# Recognition of a DUF433 protein by a minibinder

The target is a DUF433 domain-containing protein from Ignavibacteria.

Target sequence: MYNYKRITIDPNKMGGVPCIRDLRMPISTIIAMLAEGYDENYILAEHSELEKEDIKEALKFASEQLRYRELPLAI

Starting binder: MSEKEERAQYLWNILLEAIALASPGASKEVLRRYYRRAEAIVAKETDPEDRAEQEELLDALGKVIEYLDSPEFEPELERLRILLRRFFRRQRQ

Folding the sequences together gives this model.
């Protein structure tokens, strides 16, 4: 498994979903912001606790998770 | 970060993710799970003005779910986006 230094999984935090460092910021929330059209600069300006490398690691983590998961597909 | 601020952050996370998932063909069941998680957080808010704002957010999400397959979907989703941006800005004052 790849080493993600900026991602934590704590069963007592945010229901155990992967989060950025010690923040209450799930990886899924970062993906949702991007899906809503927020670019990297806007995200960093609105969330001063986040760093550029946090967003990069979130995307890499999400990519790896999708590679190793079976997803239902509509035919 | 205070307990109140942490709840507001969690509520914002839930509603933003619900907005991103809401689209034609989305699952009402999945969106209702987001609604219930948000509802549980709103129930913990004791300040009347903050509670009323958070209940308005919850109502907006409820309408998005109700009208998911209807012409009202797009205006209801936009209303939720606007309310959520206002909520986010207020928690940072």
């Amino acid at each position: 498994m790849y080493n993600y230094k900026r991602i934590t999984i704590d069963p007592n935090k945010m229901g155990g979903v992967p989060c950025i460092r010690d923040l209450r910021m799930p990886i899924s929330t970062i993906i949702a912001m991007l899906a809503e059209g927020y670019d990297e600069n806007y995200i960093l300006a609105e969330h001063s606790e986040l760093e550029k490398e946090d967003i990069k690691e979130a995307l890499k983590f999400a990519s790896e998770q999708l590679r190793y998961r079976e997803l239902p597909l509509a035919i | 970060m205070s307990e109140k601020e942490e709840r507001a952050q969690y509520l914002w996370n839930i509603l933003l993710e619900a907005i991103a998932l809401a689209s034609p063909g989305a699952s009402k069941e999945v969106l209702r799970r987001y609604y219930r998680r948000a509802e549980a957080i709103v129930a913990k808010e004791t300040d009347p003005e903050d509670r009323a704002e958070q209940e308005e957010l919850l109502d907006a999400l409820g309408k998005v779910i109700e009208y998911l397959d209807s012409p009202e979907f797009e205006p209801e989703l936009e209303r939720l986006r606007i309310l959520l941006r206002r909520f986010f800005r207020r928690q940072r004052q």

All structures and binding outcomes described here are computed predictions, not measurements.

## The contact at target E46 and H47

The first variant carries F88I, in helix 4 of the binder, where F88 lies against target E46 and H47. Compared with the starting design, which serves as the reference until a variant improves on it, F88I is predicted to reduce affinity sharply. No reliable bound arrangement emerges, and the mutation is dropped. Isoleucine branches close to the backbone and may fit poorly where the flat ring lies.

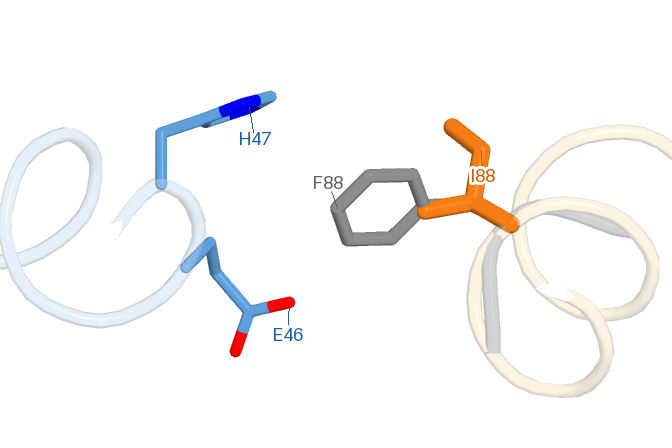
F88I laid onto the starting design's pose, with the old side chain in gray, the new one in orange, and target E46 and H47 in blue. Only one of the repeated predictions is pictured each time, with dashes for its possible hydrogen bonds; the text goes by what most predictions agree on, which may be fewer bonds.

## Helix 1 and the surface around target A32

Binder A20 rests its methyl group on target A32. Swap in A20L and the design ends up a far weaker binder in the prediction, with no well-defined position on the target. Contact between alanines implies that the helices approach closely, probably leaving too little room for leucine. A20 stays.

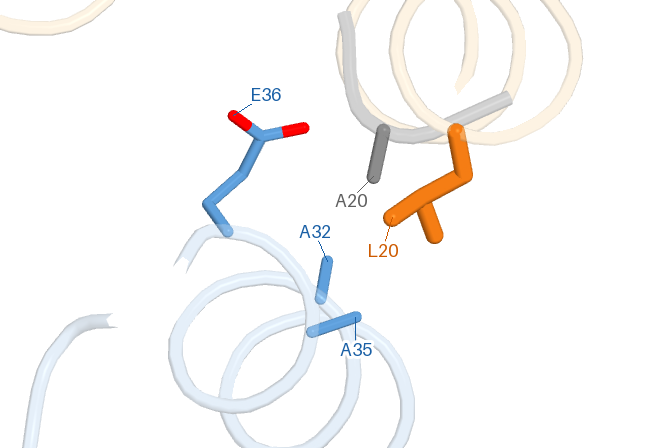
A20L beside target A32, A35 and E36.

W12S removes a binder indole ring that lies across target T29, M33 and H47. The predicted result is much poorer binding, and the complex is no longer clearly defined. Serine presumably cannot cover the surface that tryptophan's broad ring buries, and the reference keeps W12.

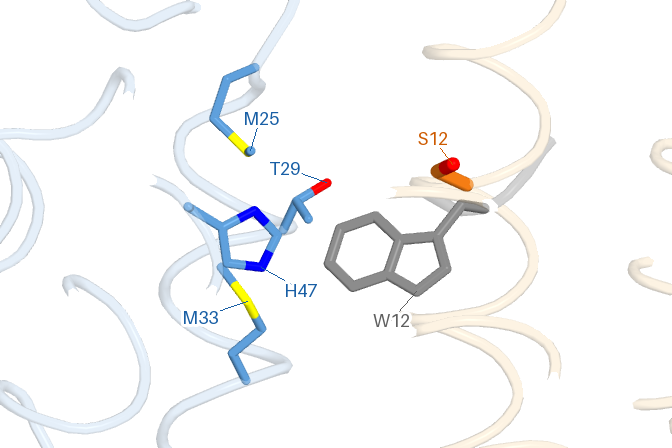
W12S with target M25, T29, M33 and H47.

One turn along the helix, binder L16 contacts target A32 and M33. L16Q, compared with the reference, is predicted to reduce affinity greatly and is set aside. The variant cannot be placed with confidence. A likely reason is that glutamine brings a polar amide onto a nonpolar patch, where it would shed water without gaining good hydrogen bonds.

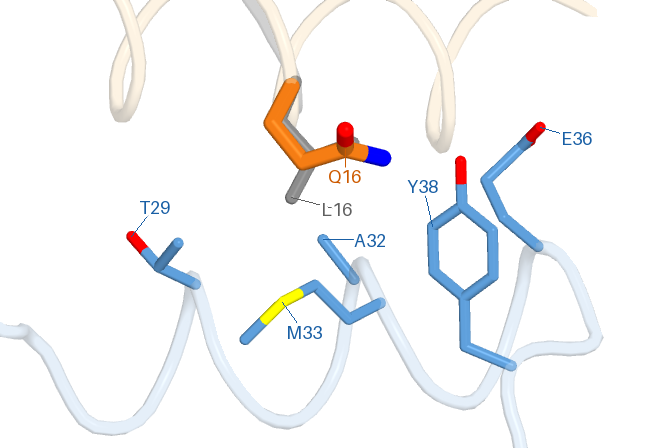
L16Q among target T29, A32, M33, E36 and Y38.

Binder E17 sits against target S28 and T29, hydrogen-bonding to both and to the backbone of T29. With E17W swapped in, the design is expected to be a much weaker binder, and its docking becomes uncertain. Tryptophan is bulky and cannot accept hydrogen bonds as a carboxylate does, so this polar network is probably lost. E17 is retained.

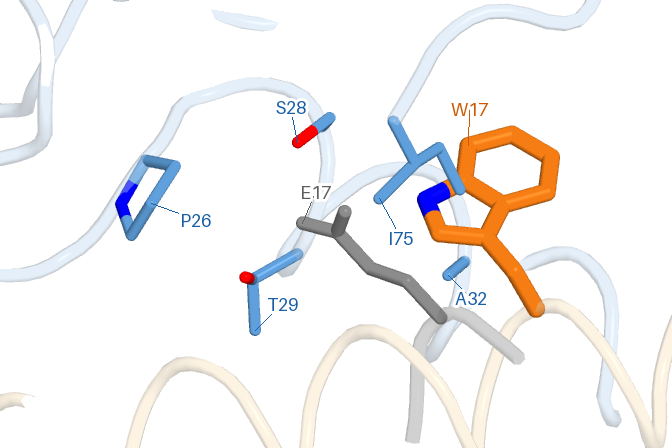
E17W near target P26, S28, T29, A32 and I75.

## Helix 4 beside target E36 and Y38

R85K exchanges one positive side chain for another at a binder position that only grazes target Y38. The computed verdict is that binding is essentially unaffected. K85 brushes the same tyrosine, which suggests that either residue can supply so light a contact. With no clear gain, the reference is unchanged.

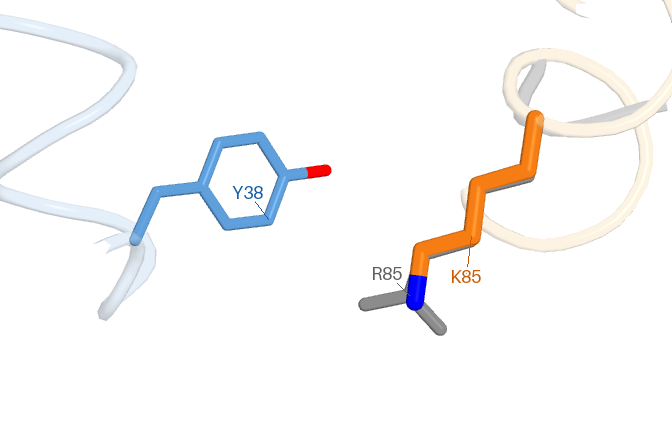
R85K next to target Y38.

Nearby, binder R81 forms a salt bridge with target E36. Relative to the reference, R81H is predicted to lower affinity by a wide margin, and it yields no trustworthy complex. Histidine is shorter than arginine and mostly uncharged at neutral pH, so it probably lacks both the reach and the charge for this pairing. R81 stays.

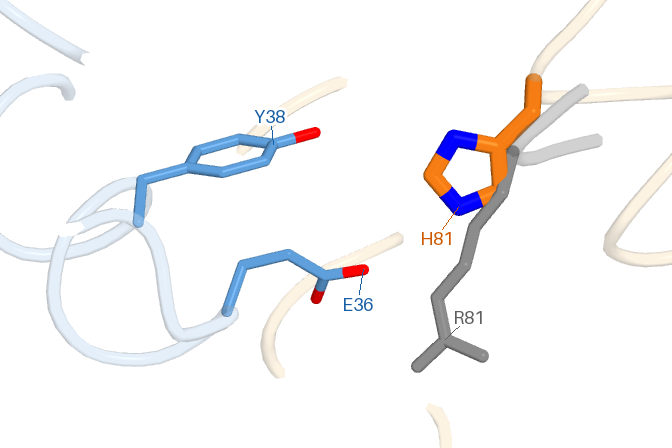
R81H with target E36 and Y38.

## The target loops around R24 and H47

Early in helix 1, binder E6 lies along target R24 and makes a salt bridge with it. Swap in E6L and the modelled binder ends up far weaker, without a settled binding mode. Leucine could still touch the arginine's hydrocarbon stem, so the loss of charge pairing is the likelier cause. The mutation is discarded.

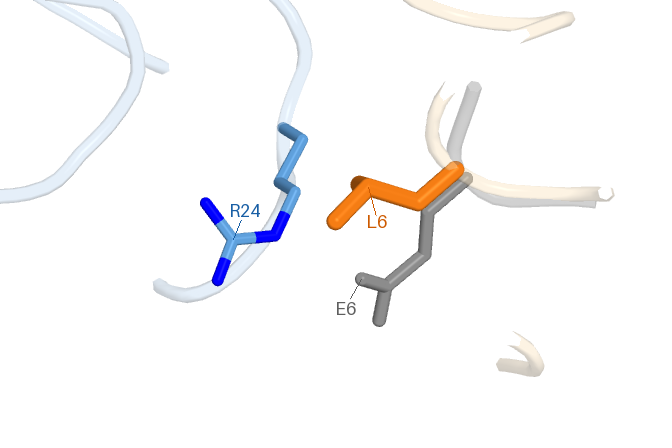
E6L beside target R24.

F88R puts a positive side chain in place of the binder ring that contacts target E46 and H47. The prediction is poorer binding, a clear loss though smaller than with F88I. The bound geometry is uncertain, so no new salt bridge can be claimed. Arginine's flexibility or the nearby acidic residues may soften the cost of replacing the ring in this design. The reference keeps F88.

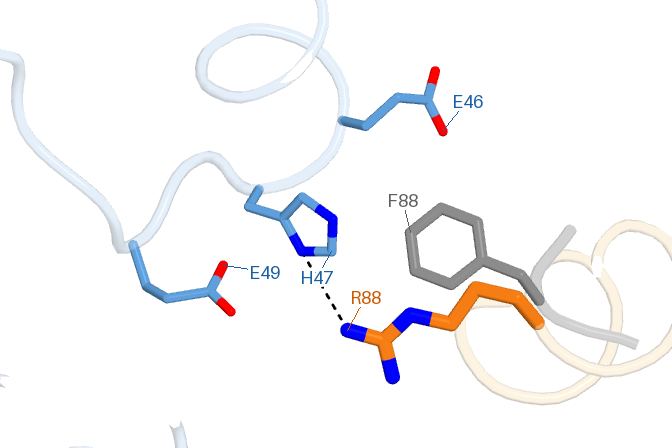
F88R with target E46, H47 and E49.

Binder Q9 makes only glancing contact with target R24 and M25. Q9P, compared with the reference, is predicted to reduce affinity severely, leaves the binder's placement unresolved, and is not kept. The cause probably lies in the backbone: proline lacks the amide hydrogen needed for helical hydrogen bonding and may distort helix 1, which presents much of the interface.

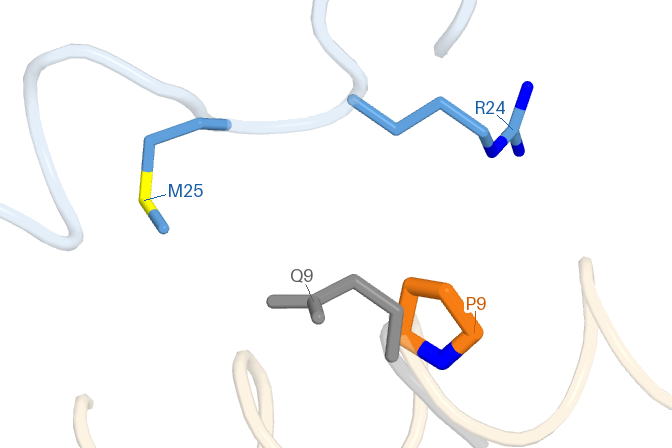
Q9P near target R24 and M25.

Binder N13 hydrogen-bonds to the backbone of target R24 and leans on target T29. Swap in N13I and the design ends up a stronger binder in the prediction. I13 now rests on target P26, while binder Q9 takes up a hydrogen bond to the backbone of target R24. Farther away, binder R92 loses its hydrogen bond to target H47. The gain plausibly comes from setting a nonpolar side chain against the proline ring while a neighbour satisfies the backbone that asparagine leaves behind. The N13I variant becomes the reference.

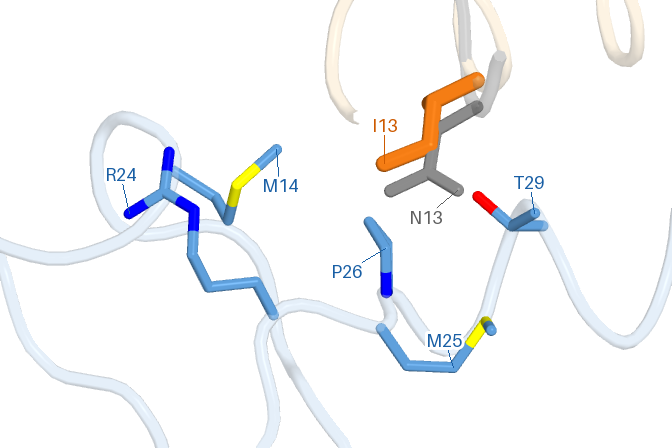
N13I among target M14, R24, M25, P26 and T29.

## The side chains that meet target T29

On this background, W12Y substitutes a different aromatic group for the binder indole that covers target T29, M33 and H47. The computed outcome is much poorer binding, with no dependable bound structure. Taken with W12S, this suggests that the site needs the size and shape of tryptophan, which a smaller ring tipped with a hydroxyl cannot reproduce. W12 remains.

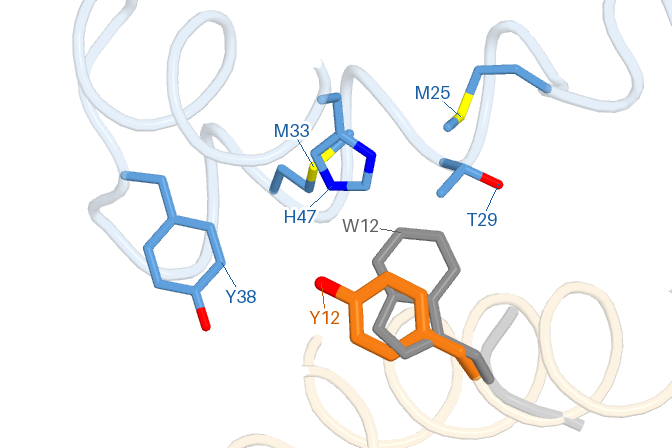
W12Y with target M25, T29, M33, Y38 and H47.

E17D shortens by one methylene the binder side chain that hydrogen-bonds to target S28 and T29. Against the reference, it is predicted to reduce affinity steeply, and the binder finds no convincing seat. Since aspartate has the same charge, the likely requirement is geometric: the carboxylate must reach its donors at a suitable distance and angle. E17 again stays.

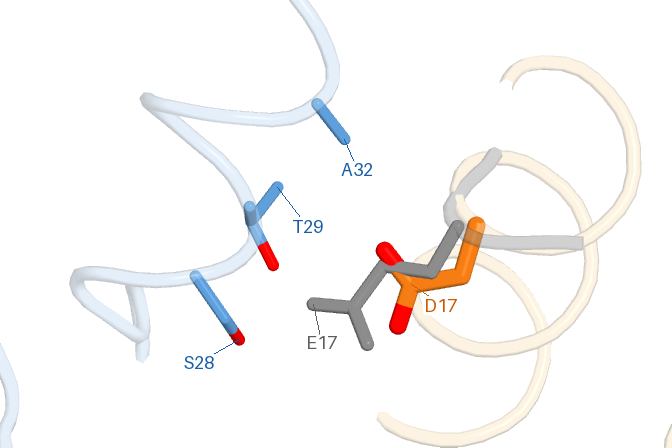
E17D beside target S28, T29 and A32.

## The neighbourhood of target E36

Binder L77, in helix 4, has no persistent contact with the target. With L77K swapped in, the design is expected to be a stronger binder. K77 forms a salt bridge with target E36, which also pairs with binder R81. The added charge complementarity probably explains the gain, and it comes without giving up an existing contact. L77K joins N13I in the reference.

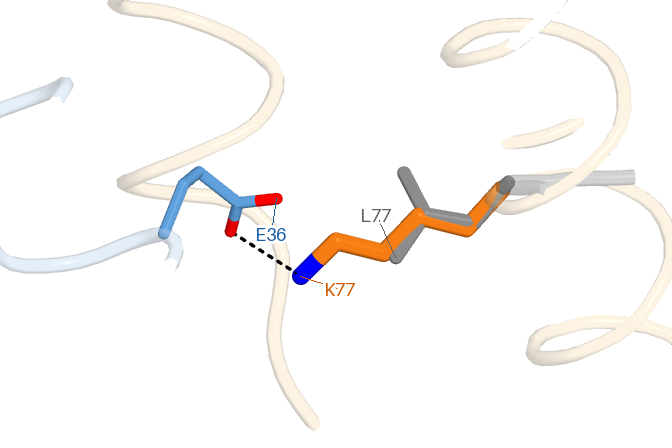
L77K with target E36.

L16M places an unbranched side chain where the binder's leucine touches target A32 and M33. The predicted result is improved binding. M16 keeps the contact with target M33 and trades target A32 for T29, E36 and Y38. Methionine is flexible like glutamine but largely nonpolar, so it can presumably spread over this surface without the cost of burying an amide. L16M is carried into the reference with N13I and L77K.

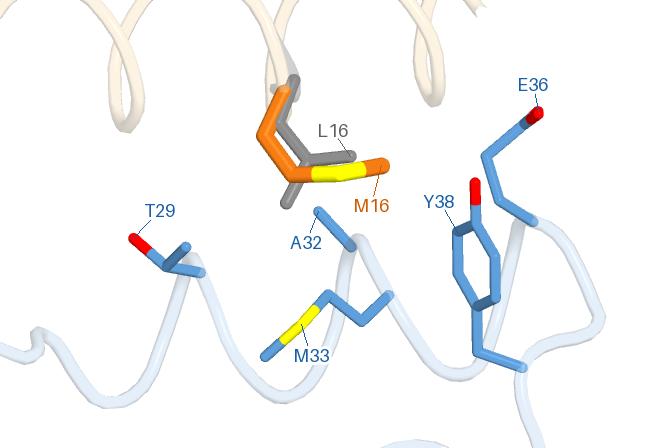
L16M among target T29, A32, M33, E36 and Y38.

## Helix 4 opposite target H47

F88S puts a small polar residue in place of the binder ring lying against target E46 and H47. Compared with the reference, it is predicted to roughly preserve affinity, and it is not adopted. S88 merely skims target H47, so the contacts do not explain why losing the ring costs so little. Serine may avoid a poor fit that isoleucine and arginine suffer, or the mutations gained since the start may make the ring dispensable. Because side chain and background both differ, these explanations cannot be separated.

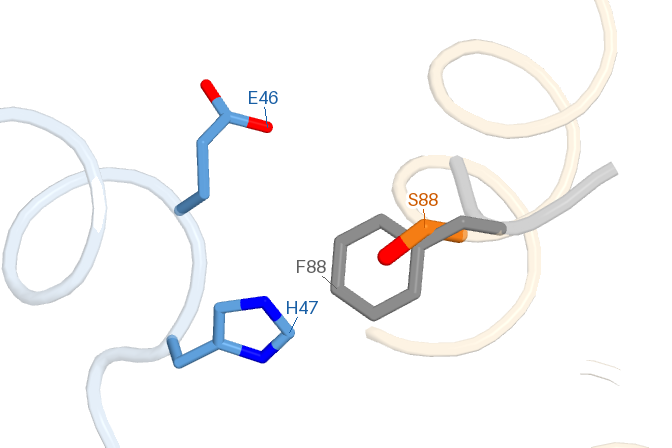
F88S beside target E46 and H47.

## The interface as a whole

The best design combines N13I, L16M and L77K and is predicted to bind far better than the starting design.

Final sequence: MSEKEERAQYLWIILMEAIALASPGASKEVLRRYYRRAEAIVAKETDPEDRAEQEELLDALGKVIEYLDSPEFEPEKERLRILLRRFFRRQRQ

Its interface is modelled with confidence. Alongside the contacts already described, binder M1 touches target R24 and binder Y10 lies on target M14. In helix 4, R85 hydrogen-bonds to target Y42, while R89 and R92 form salt bridges with target E46 and E49, respectively. No variant isolates the contribution of these interactions.

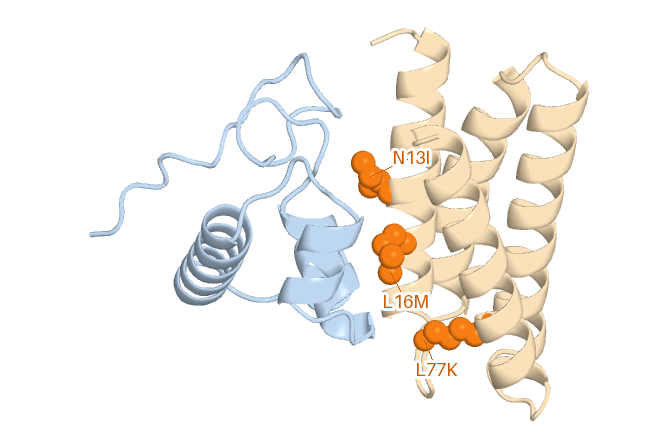
The final complex, with the target in pale blue, the binder in pale orange, and the side chains that differ from the start as orange spheres.

## What the target wants from a binder

The predictions favor an unbroken helix 1 with a closely fitted nonpolar face. That means tryptophan at binder position 12 over target T29, M33 and H47, isoleucine at 13 against target P26, flexible methionine at 16 across target M33, and a small alanine at 20 opposite target A32. Beside this face, position 17 calls for the full reach of glutamate to hydrogen-bond with target S28 and T29.

Around this core, the predictions favor complementary charges: glutamate at binder position 6 for target R24, and lysine at 77 with arginine at 81 for target E36. Binder position 85 accepts lysine in the starting design, and position 88 tolerates serine in the final one.

The changes to avoid, on these predictions, are proline within helix 1, a smaller residue at 12, a polar amide at 16, a shorter acid or a bulky ring at 17, added bulk at 20, and loss of charge at 6 or 81. Isoleucine and arginine at 88 are also disfavored, at least in the starting design.